Scientist: The target is a SWIM-type domain-containing protein from Nitrososphaeria: MSDNDSELDTLDHGTMEFMRWLVCKDTNSGNSLITVKDYFDNKYVILYDNSIMNNVIVSYRDGLPLCVTCNTDDCGHVGFAICLKQNYDRDDHFVI

The starting nanobody, numbered sequentially like the target: EVQLVESGGGLVQAGGSLRLSCVASGITIANNLMAWYRQPPGNERDWVATIVNDLIIYADSVKGRFTVSRDNAKNTLYLQMNSLEPEDTATYYCWDNDNNIWGQGTLVTVSS

Here is the predicted structure of the unmutated complex.
């Protein structure tokens, strides 16, 4: 049982898909289940989720992401969106 | 007073059409991220469609049958519902993300 583990209740599903997306983007190869279509700092991100074959919008209001499409703050899209914003805030693309 | 007011719900036979309106007052909804949700009787609230700027996305269950539009001059969001099915029966809510305001909902009942 190799584990990466994680377990199921891993809020890390969004984190893992974000890491997969970063690797795919950096190596220009492979595929990730979730891709970024548009990012508007402090307002929203539009993701494409290949598992449902549809766009997903995550709202960032007051720094608290909410998946509008899933109507929850506790799904993989939110986890992905959190990681994405943290990455942009630390990389030089949207900060500083 | 800030509010969203939905209207246009009612009883319709399967295969019919309805147009819902969501009129905003006290706020401007132009360019806001807004969504339609619905809550079937006895069930959780489900996402129907979202509009932000010119982008509109739909839940798979309504693609091709429902159309969202926004008239900024009238400060109104619309949901045109065609080819209605009994499972579309629900209270439909308009939501403005930017102001975090919900309407009171309008009931749609689709009879077979």
């Amino acid at each position: 049982m190799s584990d990466n583990d994680s377990e199921l209740d891993t809020l890390d599903h969004g984190t893992m898909e974000f890491m997969r997306w970063l690797v795919c983007k950096d190596t220009n190869s492979g595929n990730s289940l979730i891709t970024v279509k548009d990012y508007f700092d402090n307002k929203y991100v539009i993701l494409y989720d290949n598992s449902i074959m549809n766009n997903v919008i995550v709202s960032y209001r007051d720094g608290l992401p909410l998946c509008v499409t899933c109507n929850t703050d506790d799904c993989g899209h939110v986890g992905f969106a959190i990681c994405l914003k943290q990455n942009y805030d630390r990389d030089d693309h949207f900060v500083i | 007073e800030v509010q969203l007011v939905e209207s246009g719900g009612g009883l319709v036979q399967a295969g019919g059409s309805l147009r819902l309106s969501c009129v905003a007052s006290g706020i401007t909804i132009a360019n806001n991220l807004m969504a339609w949700y619905r809550q079937p009787p006895g069930n959780e609230r489900d996402w129907v469609a979202t509009i932000v700027n010119d982008l509109i996305i739909y839940a798979d269950s309504v693609k091709g049958r429902f159309t969202v539009s926004r008239d900024n001059a009238k400060n109104t969001l619309y949901l045109q519902m065609n080819s209605l099915e009994p499972e579309d029966t629900a209270t439909y809510y308009c939501w403005d993300n930017d102001n975090n305001i919900w309407g009171q909902g309008t009931l749609v009942t689709v009879s077979s």

Colleague: Every structure and binding effect here is computed rather than measured.

Scientist: Does N97L weaken or strengthen binding?

Colleague: It weakens predicted binding greatly. In the binder's CDR3, N97 hydrogen-bonds to target S59 and R61, with a backbone bond to R61 too. Leucine's side chain cannot form such bonds, which may be why the mutant has no reliable pose.

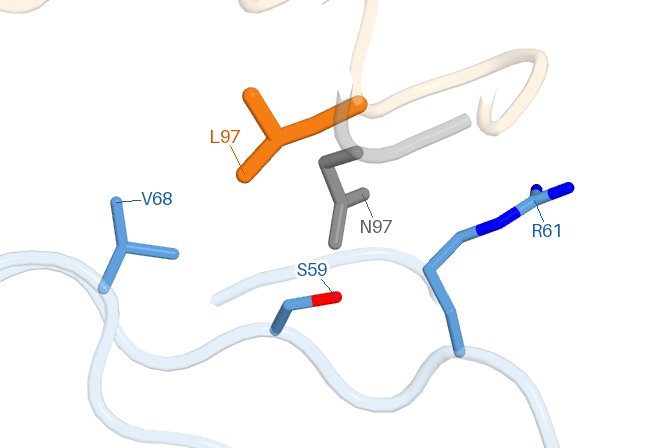
N97L near target S59, R61 and V68, with the old side chain gray, the new one orange and target residues blue. Each close-up shows one of several predicted models, with close polar atoms joined by dashes; the text follows the consensus of the predictions, so the two can differ.

Scientist: What's the binding outcome of W95I?

Colleague: A large predicted reduction. The CDR3 tryptophan rests against target L66 and V68, and with isoleucine the complex becomes uncertain. That greasy patch probably needs a broad ring to cover it.

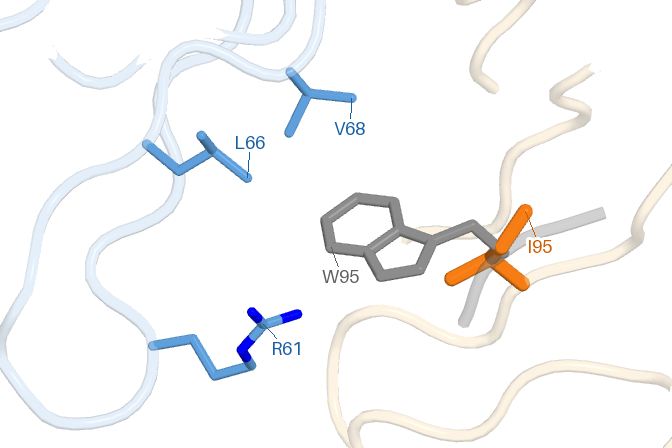
W95I near target R61, L66 and V68.

Scientist: Would I29L with I57W bind weaker than the starting design, or stronger?

Colleague: Stronger, the predictions say, making this the current lead. Binder position 29, in CDR1, has no lasting contact either way. At CDR2 position 57, isoleucine lies against target N55 and I57, while the larger tryptophan also reaches target I46. Binder L33 gains contact with target S59, and binder W47 with target I57. Wider coverage could explain the gain, though neither substitution is tested alone.

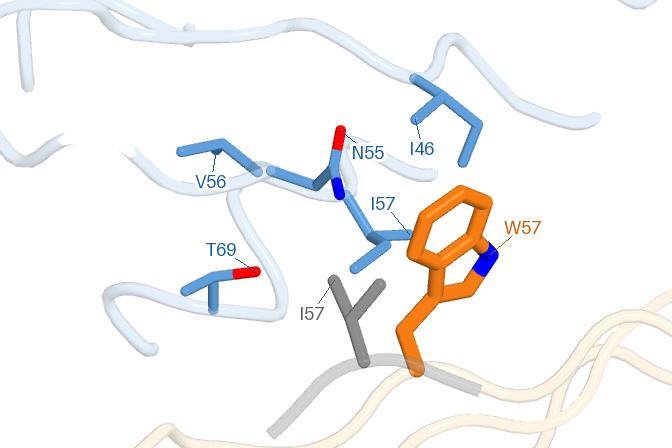
I57W near target I46, N55 and I57.

Scientist: How would you classify the effect of N53W with D98P?

Colleague: Predicted binding is sharply decreased, with no credible pose. Binder N53 in CDR2 only grazes target F40, while D98 in CDR3 forms a salt bridge with target K43. Proline removes that charge and constrains the loop, and tryptophan adds bulk, so either could be responsible.

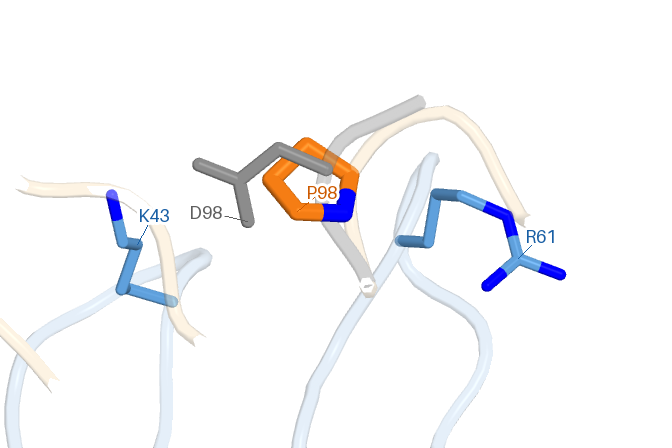
D98P overlaid on the earlier design's pose, near target K43 and R61.

Scientist: Could T50I with D98G give the binder a tighter hold?

Colleague: No, a much looser hold is expected, and the binder's placement is uncertain. Its T50, in CDR2, lightly touches target I57 and V68. Isoleucine is larger and lacks the hydroxyl, while glycine gives up the salt bridge to target K43. Their effects can't be separated.

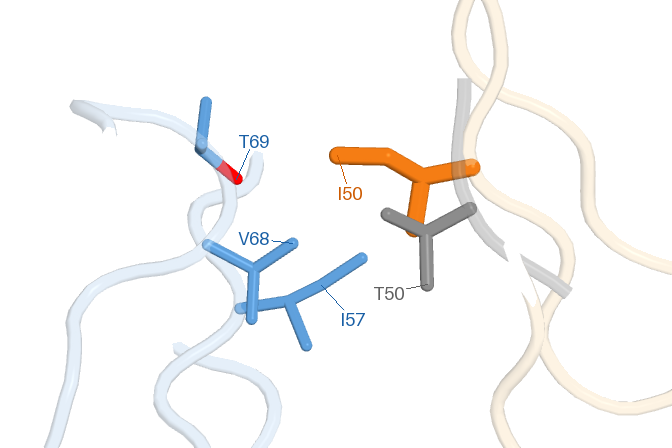
T50I near target I57, V68 and T69.

Scientist: What is the net effect of L55T with D98I?

Colleague: A heavy loss in predicted binding, again without a dependable pose. Binder L55 in CDR2 just brushes target D38 and Y44, and isoleucine at 98 cannot pair with target K43. Three mutants lacking D98 all fare badly, suggesting its charge matters, but each carries a second substitution.

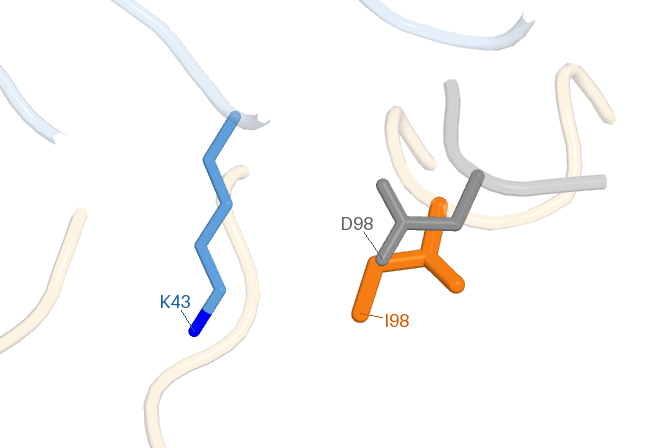
D98I near target K43.

Scientist: Does A35V strengthen binding or weaken it?

Colleague: It weakens it severely in the prediction. Binder A35 in CDR1 sits just within reach of target V68, and valine leaves no convincing pose. There may be room for little more than a methyl group.

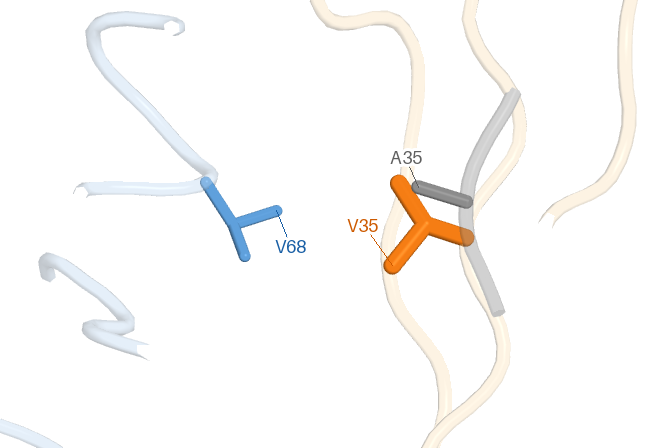
A35V near target V68.

Scientist: What's the outcome of W57Y?

Colleague: A large predicted improvement, so it becomes the current lead. Tyrosine meets the same target residues as tryptophan: I46, N55 and I57. Binder T50 now settles against target I57, and binder Y58 regains a backbone hydrogen bond to target N54, although binder L33 loses target S59. Perhaps the smaller ring covers the patch while letting its neighbors sit closer.

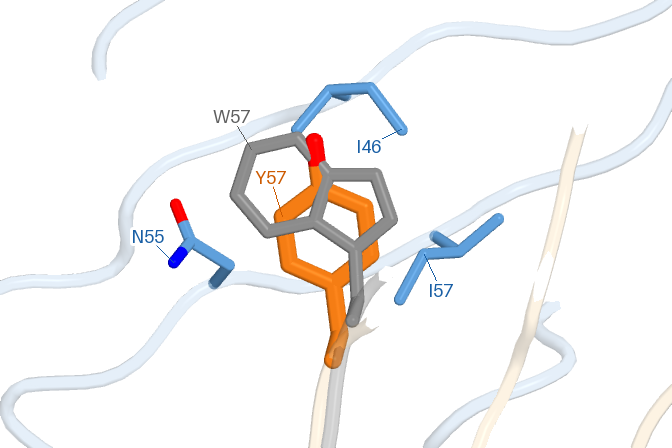
W57Y near target I46, N55 and I57.

Scientist: Would V52H bind weaker than the current lead, or stronger?

Colleague: Much weaker, most likely, as the model finds no trustworthy pose. Binder V52 in CDR2 nestles against the ring of target Y44. Histidine is bigger and more polar, which probably suits that nonpolar contact poorly.

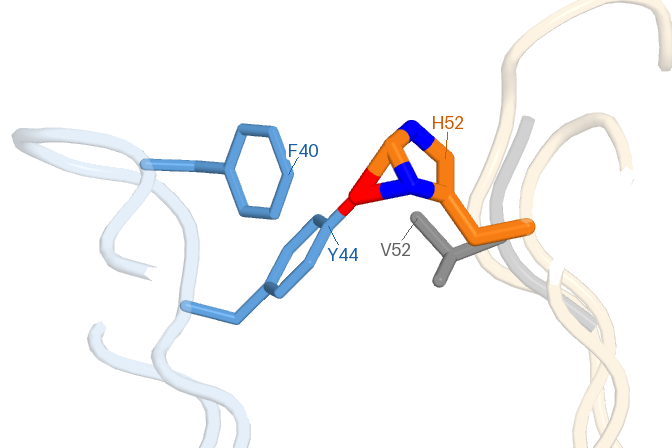
V52H near target F40 and Y44.

Scientist: With N32H, is binding increased, decreased or unchanged?

Colleague: Essentially unchanged in the prediction, so the current lead stays. Binder N32 in CDR1 has no persistent contact, and histidine only skims target K43, apparently too lightly to matter.

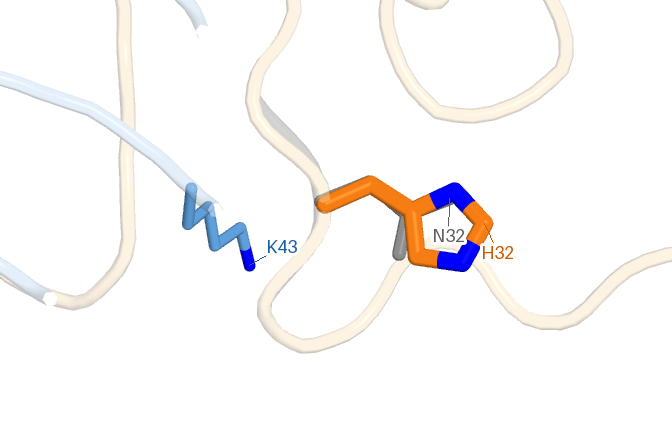
N32H near target K43.

Scientist: Could V52H with N97D tighten the hold?

Colleague: No, the predicted hold is far looser, with no well-defined pose. Binder V52's contact with target Y44 and N97's hydrogen bonds to target S59 and R61 are both at stake. Aspartate could in principle pair with arginine, but it doesn't rescue V52H, which is damaging alone. That says little about N97D itself.

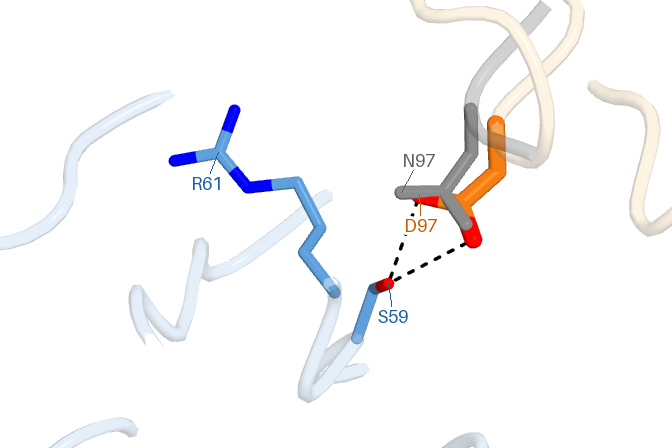
N97D near target S59 and R61.

Scientist: What is the net effect of N97P?

Colleague: A large net loss in computed binding. Proline trades the hydrogen bonds to target S59 and R61 for contact with target V68. Binder Y37 gains bonds to the target backbone at T69 and N71, and binder D98 bonds to target S59. But binder W47 loses target I57 and V68, and binder K63 loses its bond to target N54. The interface seems to shift, and the new bonds don't compensate.

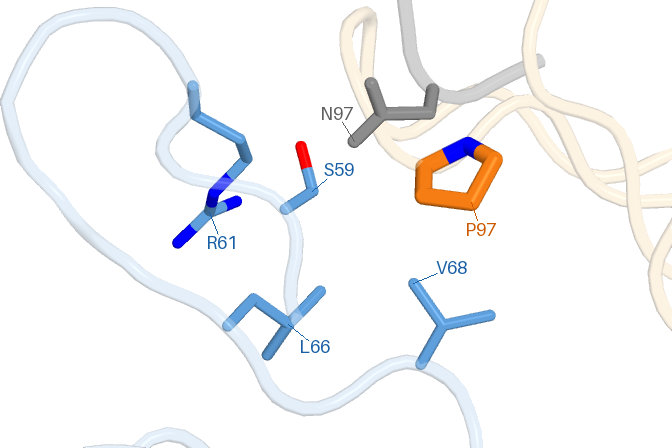
N97P near target S59, R61, L66 and V68.

Scientist: Does T50V weaken or strengthen binding?

Colleague: It weakens modelled binding markedly. Valine keeps threonine's contact with target I57 and adds V68, while binder L33 picks up target S59. However, binder Y58 and K63 both lose their hydrogen bonds to target N54. Since valine and threonine are similar in shape, the hydroxyl may help position CDR2.

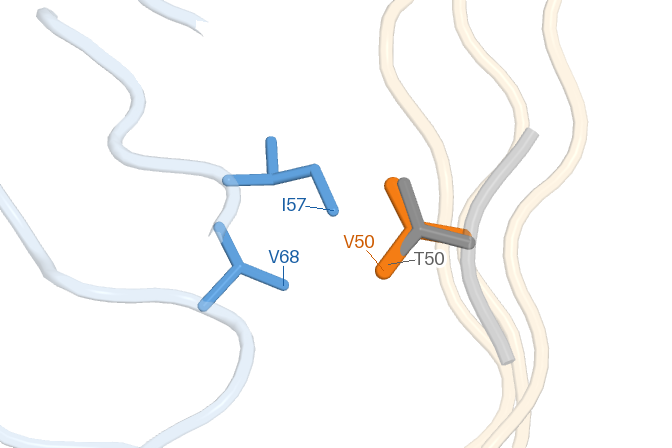
T50V near target I57 and V68.

Scientist: What's the binding outcome of Y58E with N100S?

Colleague: A steep predicted reduction. At CDR2 position 58, the backbone bond to target N54 fades to a faint contact. In CDR3, N100 leans on target R61, whereas the shorter serine only grazes R61 and D62. Binder N97 also loses a hydrogen bond to R61. Two polar anchors loosen together, so neither substitution can be singled out.

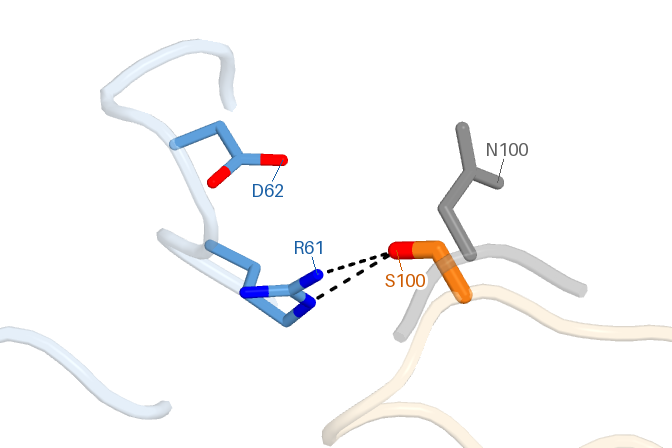
N100S near target R61 and D62.

Scientist: Would A35F with W95R bind weaker or stronger?

Colleague: Far weaker, by the prediction, and no pose is convincing. Phenylalanine adds a ring where alanine just reaches target V68, and arginine brings charge where tryptophan covers target L66 and V68. Crowding and lost nonpolar contact are both plausible, consistent with the single substitutions at these positions.

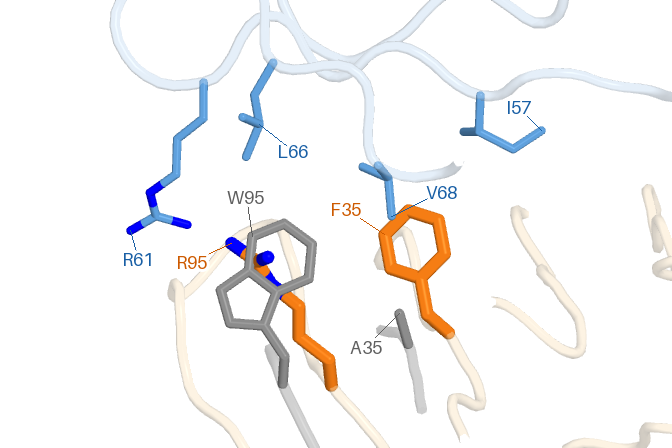
W95R and A35F near target I57, R61, L66 and V68.

Scientist: How would you classify T28N with I56P?

Colleague: Predicted binding is increased, and both carry forward into the current lead. Neither binder position, 28 in CDR1 or 56 in CDR2, contacts the target consistently before or after, and binder N97 even loses a hydrogen bond to target R61. The contacts don't explain the gain. Proline might stiffen CDR2, but that's conjecture.

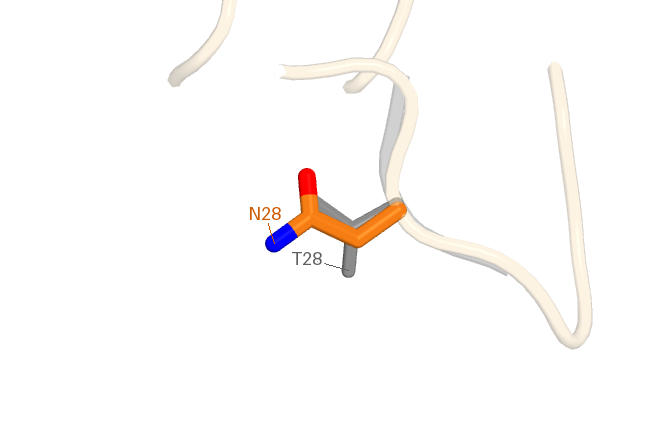
T28N, with no target residue close enough to be drawn.

Scientist: Could L29I with A30S give a tighter hold?

Colleague: No, the predicted hold stays similar, and the current lead is kept. These CDR1 positions make no sustained target contact with either pair of side chains, which probably explains their tolerance.

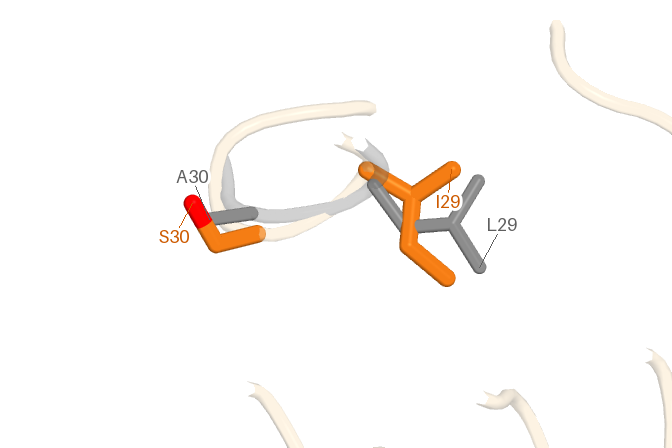
L29I and A30S, with no target residue close enough to be drawn.

Scientist: What is the net effect of L33Y with Y57I?

Colleague: A major predicted loss, leaving the pose uncertain. Binder L33 in CDR1 sits against target V68, where tyrosine may be too bulky. Y57I removes the ring covering target I46, N55 and I57. The starting design docks with isoleucine there, which casts suspicion on L33Y without isolating it.

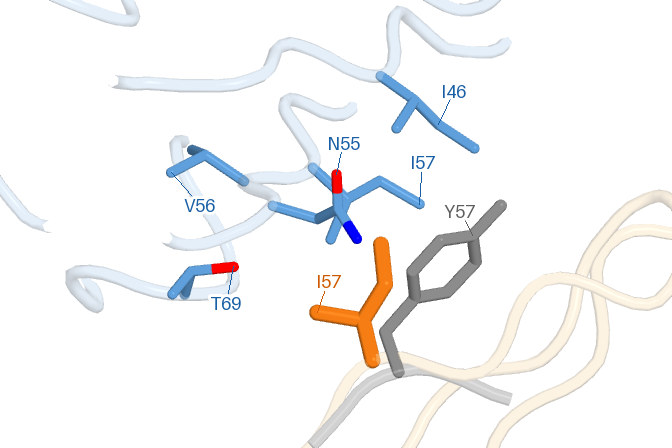
Y57I near target I46, N55 and I57.

Scientist: Does L33V with N53Y weaken or strengthen binding?

Colleague: It weakens predicted binding substantially. The shorter valine loses leucine's contact with target V68 and merely brushes target Y44. At binder position 53, asparagine grazes target Y44, and tyrosine adds only a glancing contact with target F40. The lost packing is a plausible cause, though either substitution could contribute.

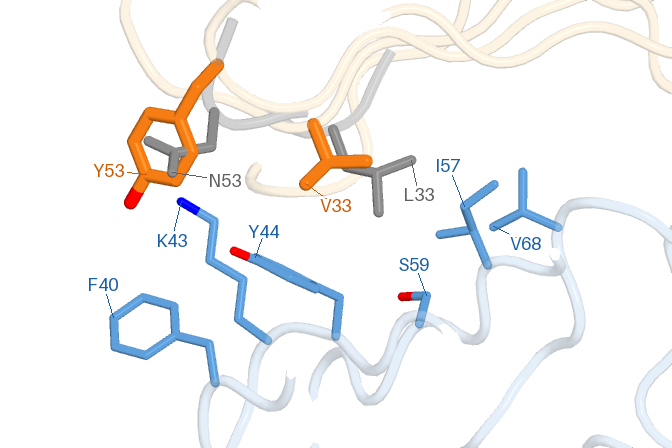
L33V and N53Y near target F40, K43, Y44, I57, S59 and V68.

Scientist: Which design comes out best overall?

Colleague: The one carrying T28N, I29L, I56P and I57Y. It has a confidently modelled interface and is predicted to bind far better than the start: EVQLVESGGGLVQAGGSLRLSCVASGINLANNLMAWYRQPPGNERDWVATIVNDLPYYADSVKGRFTVSRDNAKNTLYLQMNSLEPEDTATYYCWDNDNNIWGQGTLVTVSS

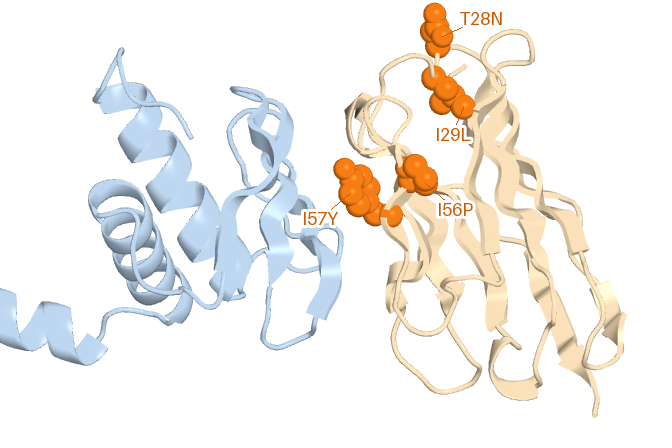
The final complex, with the target pale blue, the binder pale orange and side chains that differ from the start as orange spheres.

Scientist: So what does this target want from a binder?

Colleague: The predictions favor closely fitted nonpolar cover around target V68. Binder L33 and W95 meet it, along with framework residues W47 and Y37, the latter also bonding to its backbone. Binder position 57 does best with an aromatic ring over target I46, N55 and I57, tyrosine more so than tryptophan. A compact valine at binder position 52 suits target Y44.

They also favor keeping the polar anchors: binder N97 and N100 at the target's S59 and R61 patch, and the Y58 backbone and framework K63 at target N54. Binder D98, which can pair with target K43, looks worth keeping, though the evidence comes only from double substitutions.

On the binder, the predictions argue against enlarging A35, giving up the W95 ring, putting histidine at 52, or replacing T50 or N97 with nonpolar residues. Extra contacts appear to be a poor trade when they cost those anchoring hydrogen bonds.